# Designing a minibinder for immunity protein Imm1

The target is immunity protein Imm1 from Pseudonocardiaceae.

Target sequence: MVELEAWYDEEQDEAVTVRTSAELDAVLDAVIAWDGRIVVHLKPARPADTNTRRKTLDVGVHGNTGQGALVYTSPDGRWFSRATSGSDANADGRILYYYMNSDTEYPADSEIPLDVVRRAAHEYLTTGGQRPTAATWQTPPAWYPTAG

Starting binder: MPSETYPISPEERRRLRKVVGALVRRLAYDTTEEAAERLVDAVTAIDASEESLAALVHELFPGMEPGDKRWLAEDLARLARRVAAAR

Backbone model:
């Protein structure tokens, strides 16, 4: 059985536990309804080892536009989702997402359809923390902090 | 000698404590209440800089991976700039 912790509400004192796709959708739907570019941080609740503990998925959602963005982190690196219509994306652009009411910059070309974001989040849950294949991924842009 | 800090309300301090804790947790590390308080002091310091924040991160989280230390220090520096701008 795979369990995740979800962190997304600045008023949380404890993680929201997610075990099923339905529970994950309940969290995503609640945050989507807030209307804003909001990040839900997902991590394993009971990781088998240190490497698994460090495999996290940040799920950005923006209900008003039906878009979102993803950041996958692991001991091997950090990746952003990549929009499939790359030539019309502003490659140097930055867009603010908010985690716990604290802004963070994402590449503007990281925004993808919200249904892809959901499928990726479900895949992260069902695989127990692997980088989802539902999304196309890019390495961070030069202006973004990188693992050394 | 401790750095001088911007005056902040107890409510704003509580909010900042939660934010810095959330930033550490996002990198898959834990923090103590004492470490979170020191991070809040550092982001509210009038002379806060990426260098001072990086030094504190190194002190507080010696087991943190070097890339994660850099990411945390940069997130804290962004937070410090917002604190300064809101004065």
């Amino acid at each position: 059985m795979v369990e995740l912790e979800a962190w997304y509400d600045e008023e949380q004192d404890e993680a929201v536990t997610v075990r099923t796709s339905a529970e994950l959708d309940a969290v995503l739907d609640a945050v989507i309804a807030w209307d804003g570019r909001i990040v839900v941080h997902l991590k394993p609740a009971r990781p088998a080892d240190t490497n698994t503990r460090r495999k996290t998925l940040d799920v950005g959602v923006h209900g008003n536009t039906g878009q979102g963005a993803l950041v996958y982190t692991s001991p091997d690196g950090r990746w952003f989702s990549r929009a499939t219509s790359g030539s019309d994306a502003n490659a140097d652009g930055r867009i603010l997402y908010y985690y716990m009411n604290s802004d963070t910059e994402y590449p503007a070309d990281s925004e993808i359809p919200l249904d892809v974001v959901r499928r990726a989040a479900h895949e992260y849950l069902t695989t127990g923390g692997q980088r989802p294949t539902a999304a196309t991924w890019q390495t961070p842009p030069a202006w973004y902090p990188t693992a050394g | 000698m401790p750095s001088e800090t911007y005056p902040i309300s107890p409510e704003e301090r509580r909010r900042l404590r939660k934010v810095v804790g959330a930033l550490v947790r996002r990198l898959a590390y834990d923090t103590t209440e004492e470490a979170a308080e020191r991070l809040v002091d550092a982001v509210t310091a009038i002379d806060a800089s990426e260098e001072s924040l990086a030094a504190l991160v190194h002190e507080l989280f010696p087991g943190m991976e070097p890339g994660d230390k850099r990411w945390l220090a940069e997130d804290l520096a962004r937070l410090a700039r917002r604190v300064a701008a809101a004065r």

Every structure and outcome here is predicted, not measured.

## Trial 1: T to V at position 31, W to H at position 71

Q: Assume these binder substitutions are introduced. Is binding predicted to drop?

A: No, it is predicted to rise sharply, and both are kept. In helix 4, W71 touches target R78, Y144 and P145; the smaller H retains only P145. Loop position 31 makes no lasting contact either way. The binder shifts, forming backbone hydrogen bonds from L27 to target R78 and A28 to target R54, perhaps because the smaller ring makes room.

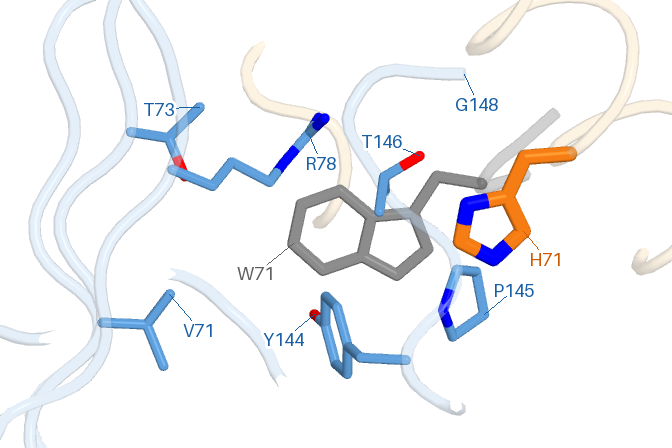
W to H at position 71 near target R78, Y144 and P145, with old side chains gray, new ones orange and target residues blue. Only one of the repeated predictions is pictured each time, with dashes for its possible hydrogen bonds; the text follows the consensus of the predictions, so the two can differ.

## Trial 2: V to D at position 19, A to G at 28, A to Q at 35, E to R at 74

Q: Which direction does predicted binding move?

A: Upward, and all four carry forward. In helix 1, D19 adds a hydrogen bond to target N101 that V cannot make. Loop residue G28 gives up contact with target T56 and T73 but keeps the backbone bond. Q35 and R74 only graze the target. No substitution can be credited alone.

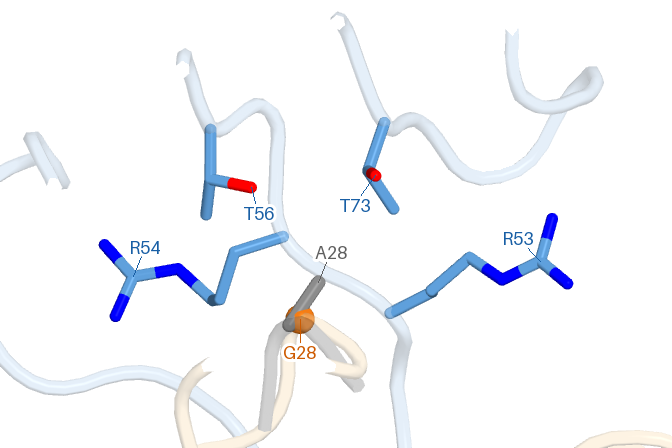
A to G at position 28 near target R54, T56 and T73.

## Trial 3: R to H at positions 15 and 25, L to Y at 27, Q to L at 35

Q: Could these substitutions boost affinity?

A: No, predicted affinity falls. H25 in helix 1 gains hydrogen bonds to target K43 and Y99, and Y27 reaches target T146. However, H15 loses the salt bridge to target E11, and binder D30 loses its bond to target A48. New contacts need not bring improvement.

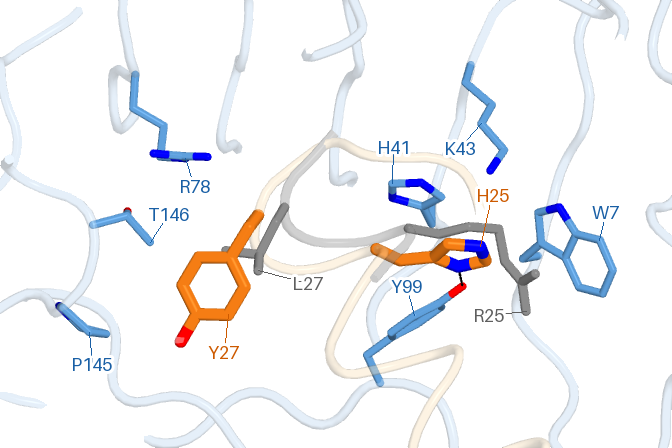
R to H at position 25 and L to Y at 27 near target K43, Y99 and T146.

## Trial 4: R to N at position 25, Y to W at 29, L to E at 60, R to K at 82

Q: In your opinion, is predicted affinity pushed up or down?

A: Neither, it seems, so the best design so far stands. In the loop after helix 1, W29 covers target N51, T52 and R53 just as Y does, suggesting that another large aromatic fits. N25 leaves target W7 without evident cost.

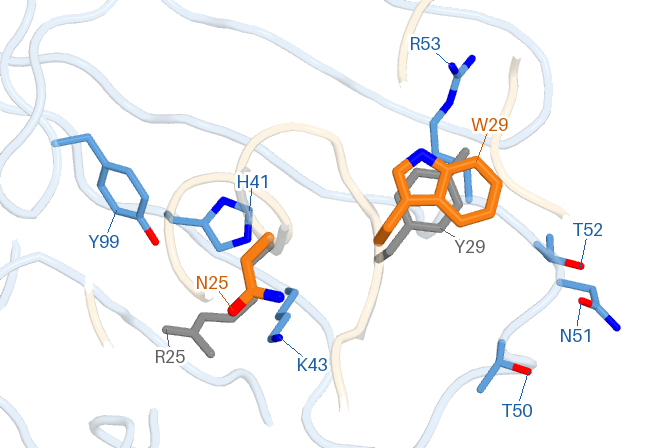
Y to W at position 29 and R to N at 25 near target H41, N51, T52 and R53.

## Trial 5: R to I at position 14, D to T at 19, D to G at 30, H to Y at 71

Q: True or false: these substitutions cost some predicted binding.

A: True. Y71 adds a hydrogen bond to target T104, but I14 loses the salt bridge to target D13, T19 the bond to target N101, and G30 the bridges to target K43 and R54. The lost polar pairings probably outweigh the gain.

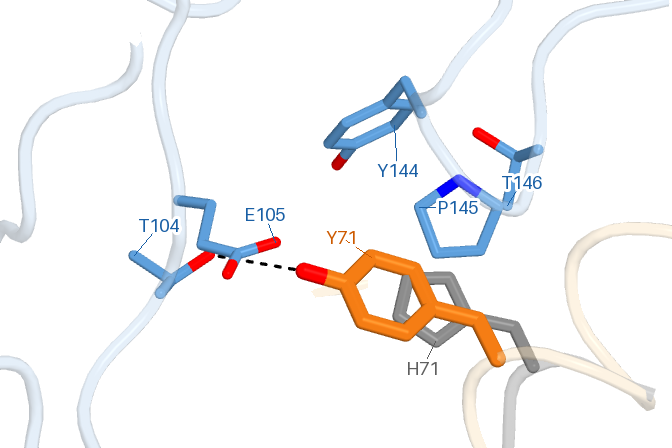
H to Y at position 71 near target T104, Y144 and P145.

## Trial 6: G to V at position 63, R to Q at 82

Q: Assume both are introduced. Is binding predicted to drop?

A: No, it stays about level, and neither is kept. Loop residue V63 trades a backbone hydrogen bond to target N51 for packing against N51 and T52, possibly an even exchange. Position 82 has little contact to lose.

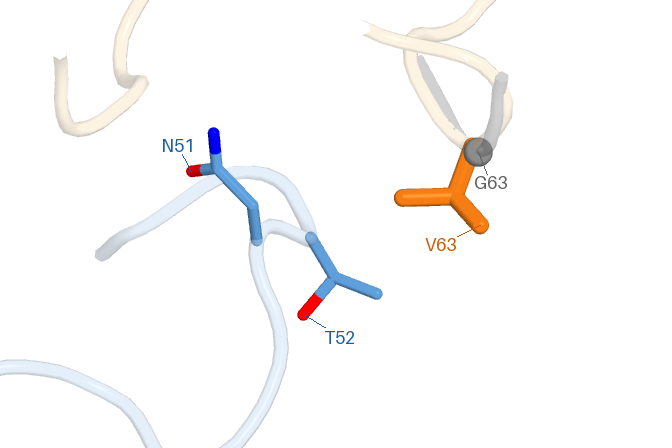
G to V at position 63 beside target N51 and T52.

## Trial 7: D to P at position 19, A to G at 22, R to H at 25, D to R at 68

Q: Which way does predicted binding go?

A: Steeply downward, with no reliable placement of the binder. D68 in helix 4 pairs with target R53 and R78, which would likely repel an R. Proline and glycine could also destabilize helix 1.

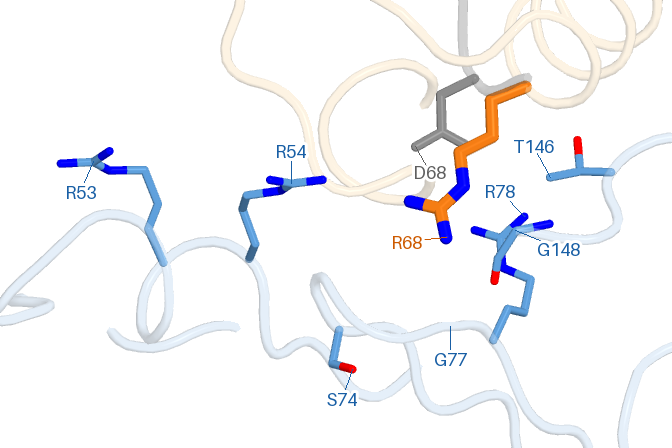
D to R at position 68 near target R53 and R78.

## Trial 8: R to F at position 15, G to A at 28, D to Y at 30, R to Y at 70

Q: Could this set strengthen binding?

A: No, predicted binding weakens greatly. Y30 lies against target K43, P47 and R54 but cannot form D's salt bridges, and F15 loses its bridge to target E11. Restored packing of A28 on target T56 and T73 apparently cannot compensate.

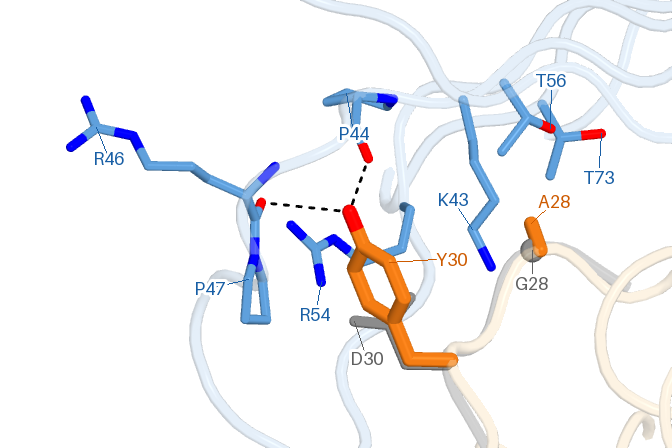
D to Y at position 30 and G to A at 28 near target K43, R54 and T56.

## Trial 9: Y to V at position 29, R to I at 74

Q: Would you say predicted affinity goes up or down?

A: Far down. V29 loses hold of target N51, T52 and R53, and binder positions 27, 28 and 30 lose hydrogen bonds. Since R74 hardly touches the target, the missing ring is the likelier cause.

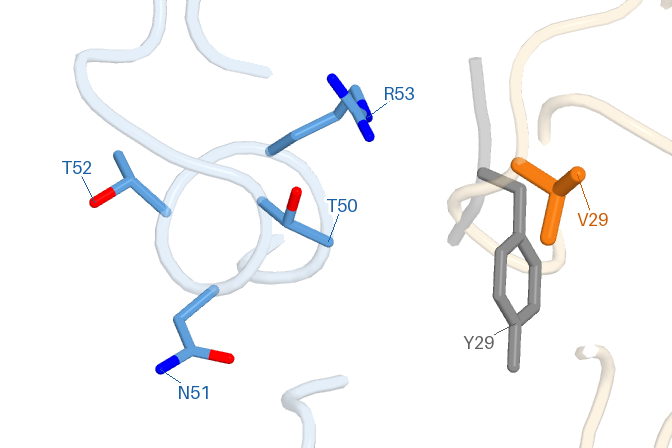
Y to V at position 29 near target N51, T52 and R53.

## Trial 10: Y to F at position 29, D to V at 30, G to L at 67, D to K at 68

Q: True or false: predicted binding suffers.

A: True, severely, and no dependable complex emerges. Removing both acids that face target K43, R53, R54 and R78 is a plausible cause, so F29 cannot be judged separately.

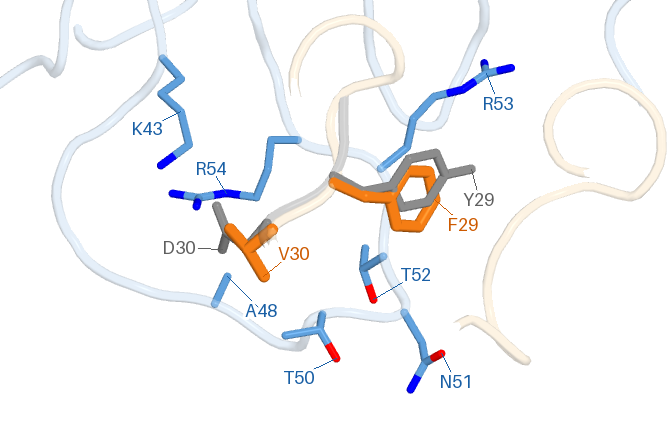
D to V at position 30 and Y to F at 29, overlaid on the earlier pose near target K43, R53 and R54.

## Trial 11: R to Q at position 25, P to D at 62

Q: Assume this pair is introduced. Is binding predicted to drop?

A: No, it holds roughly steady, and neither is kept. Q25 exchanges contacts with target W7 and H41 for a hydrogen bond to Y99, while D62 loosens a loop contact with target N51. Binder R15's salt bridge also disappears, suggesting it is dispensable.

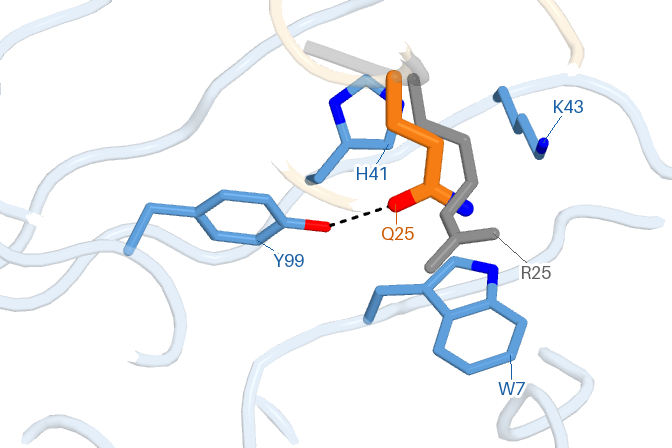
R to Q at position 25 near target W7, H41 and Y99.

## Trial 12: R to Q at position 15, G to A at 28, I to L at 46, E to P at 65

Q: Where does predicted binding move?

A: Sharply downward. A28 now presses on target R54, and binder Y29 abandons target N51, T52 and R53 for R54. The added methyl or the rigid loop proline may displace this ring.

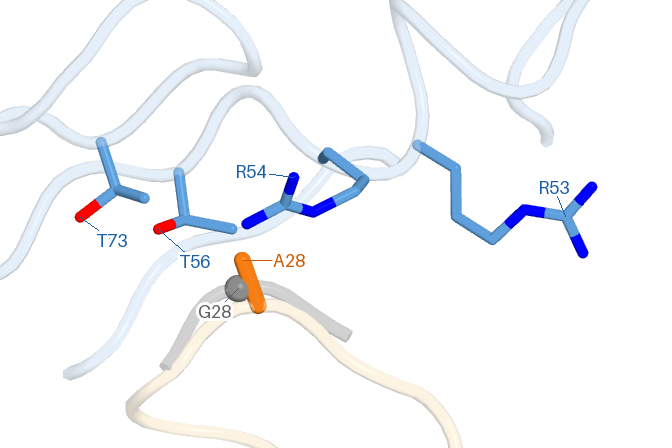
G to A at position 28 near target R53 and R54.

## Trial 13: R to Y at position 15, A to W at 22, Y to L at 29, R to T at 70

Q: Could these raise affinity?

A: No, a large loss is predicted. L29 touches target N51 and T52 but misses R53. In helix 1, A22 sits against target Y99 and M100, whereas W keeps only M100, perhaps being too bulky.

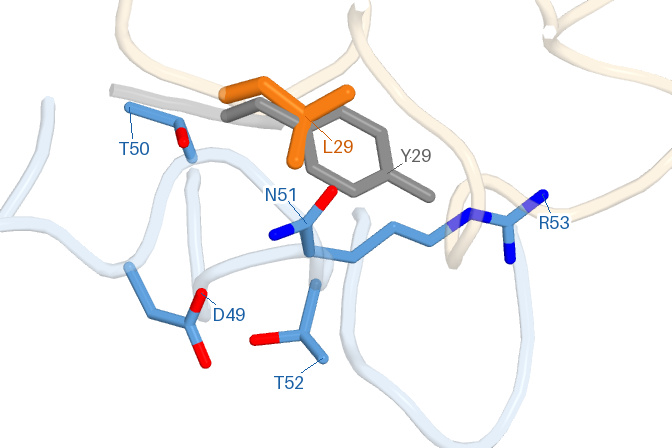
Y to L at position 29 near target N51, T52 and R53.

## Trial 14: K to F at position 18, L to F at 60, G to N at 63, R to L at 82

Q: What is your view: is predicted affinity higher or lower?

A: Much lower. In helix 1, K18 bonds to the backbone of target E10, E11 and Q12 and pairs with D13. F packs nearby but offers neither charge nor hydrogen bonds, probably the main loss. N63 also drops the backbone bond to target N51.

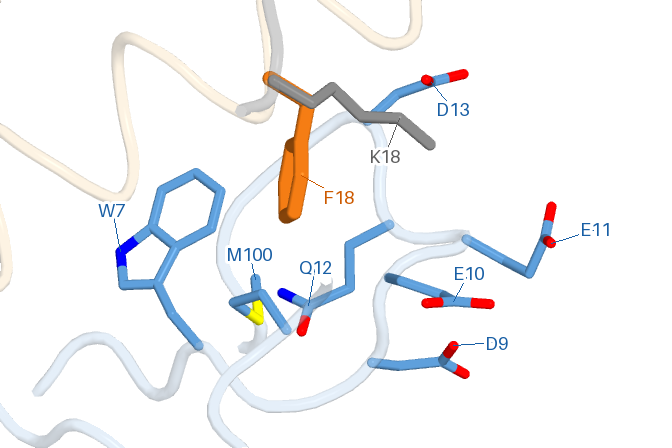
K to F at position 18 near target E10, E11, Q12 and D13.

## Trial 15: R to K at position 26, F to Y at 61, E to I at 65, R to Q at 87

Q: True or false: this set sacrifices predicted binding.

A: False; binding is predicted to improve, and all four are kept. Loop residues Y61 and I65 turn glancing contacts into packing against target T50 and R53 respectively, which may explain the gain. K26 in helix 1 keeps target Y99 but releases T104. Q87 stays clear.

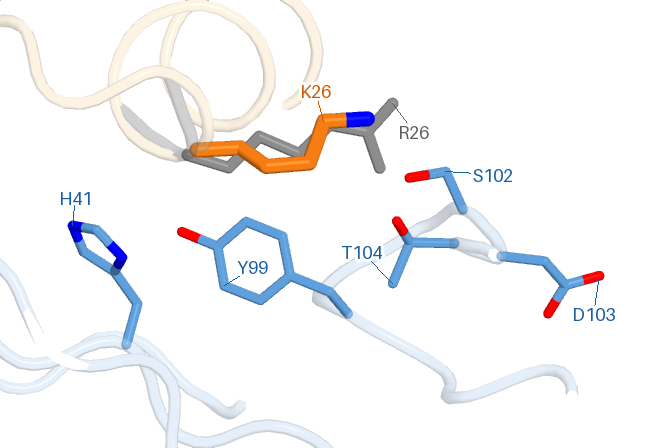
R to K at position 26 near target Y99 and T104.

## Trial 16: K to E at position 18, Y to F at 29 and 61, D to E at 68

Q: Assume all four are introduced. Is binding predicted to drop?

A: Yes, steeply, leaving no trustworthy binding position. E18 would face acidic target D13, making repulsion a likely cause. The lost hydroxyls and the longer acid at 68 may contribute.

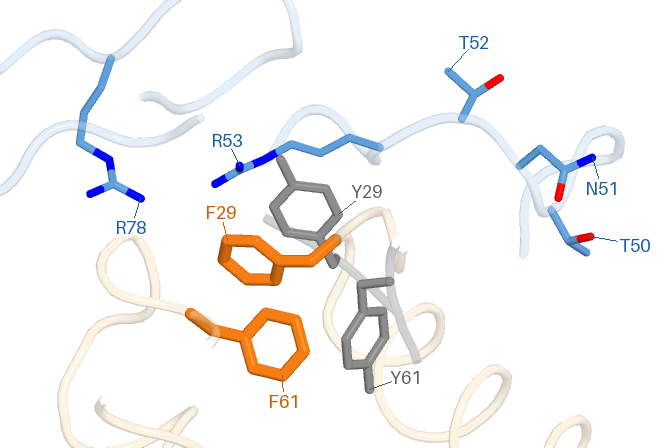
Y to F at positions 29 and 61 near target T50, N51 and R53.

## Trial 17: K to H at position 18, K to W at 26, Q to S at 35, G to Q at 67

Q: Which direction does predicted binding take?

A: Far downward. W26 adds packing on target Y144 and T146, but H18 loses the bridge to target D13, and S35 in helix 2 loses a hydrogen bond to target T50. Binder D68 also releases target R78. Again, bulk seems a poor replacement for polar pairing.

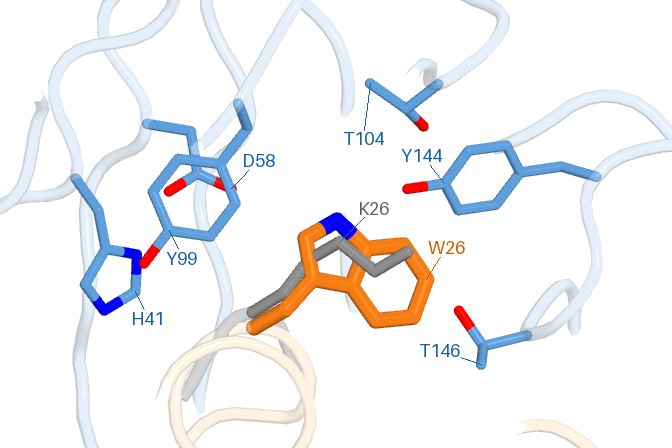
K to W at position 26 near target Y99, Y144 and T146.

## Trial 18: R to E at position 14, G to I at 63

Q: Could this pair boost affinity?

A: No, predicted affinity plunges, and the binder cannot be placed reliably. E14 replaces helix 1's salt bridge to target D13 with like charges. Because V is tolerated at 63, this reversal is the stronger suspect, though I is bulkier.

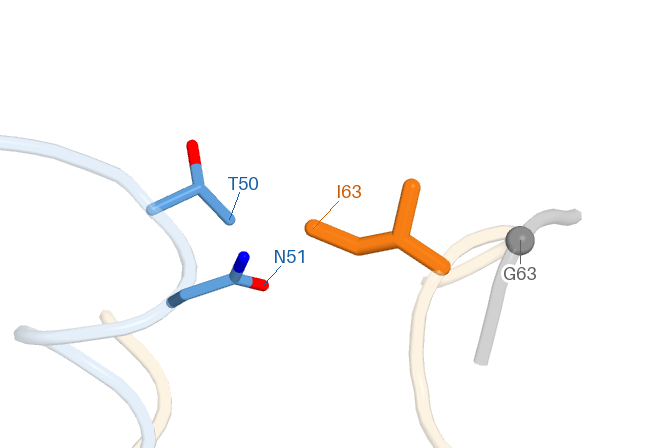
G to I at position 63 near target T50 and N51.

## What Imm1 wants from a binder

The best design combines trials 1, 2 and 15 and is predicted to bind far better than the start.

Final binder: MPSETYPISPEERRRLRKDVGALVRKLGYDVTEEQAERLVDAVTAIDASEESLAALVHELYPGMIPGDKRHLARDLARLARRVAAAQ

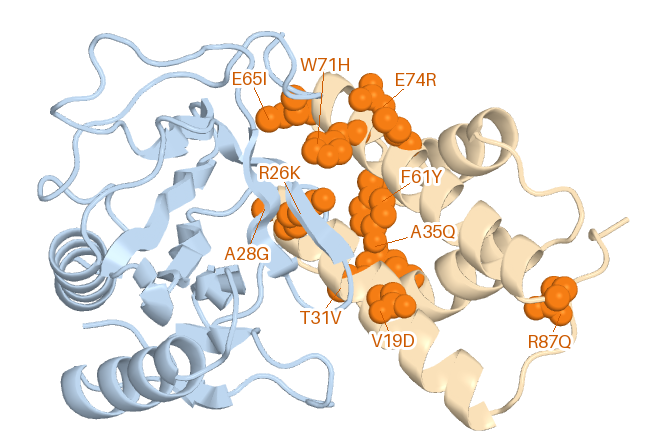
The final complex, with the target pale blue, the binder pale orange and substituted side chains as orange spheres.

The predictions favor matched charges: binder R14 and K18 against the target's acidic E10 to D13 loop, D30 against target K43 and R54, and D68 against target R53 and R78. They favor a large aromatic, Y or W, at binder position 29 over target N51 to R53, small residues at 22 and 28, and a hydrogen-bonding D19 beside target N101. Binder Y61, I65 and H71 supply packing, while position 25 tolerates N or Q.

Avoid reversing those charges, replacing them with bulky rings, or putting an aliphatic residue at 29. Since every trial combines substitutions, each positional preference remains an inference.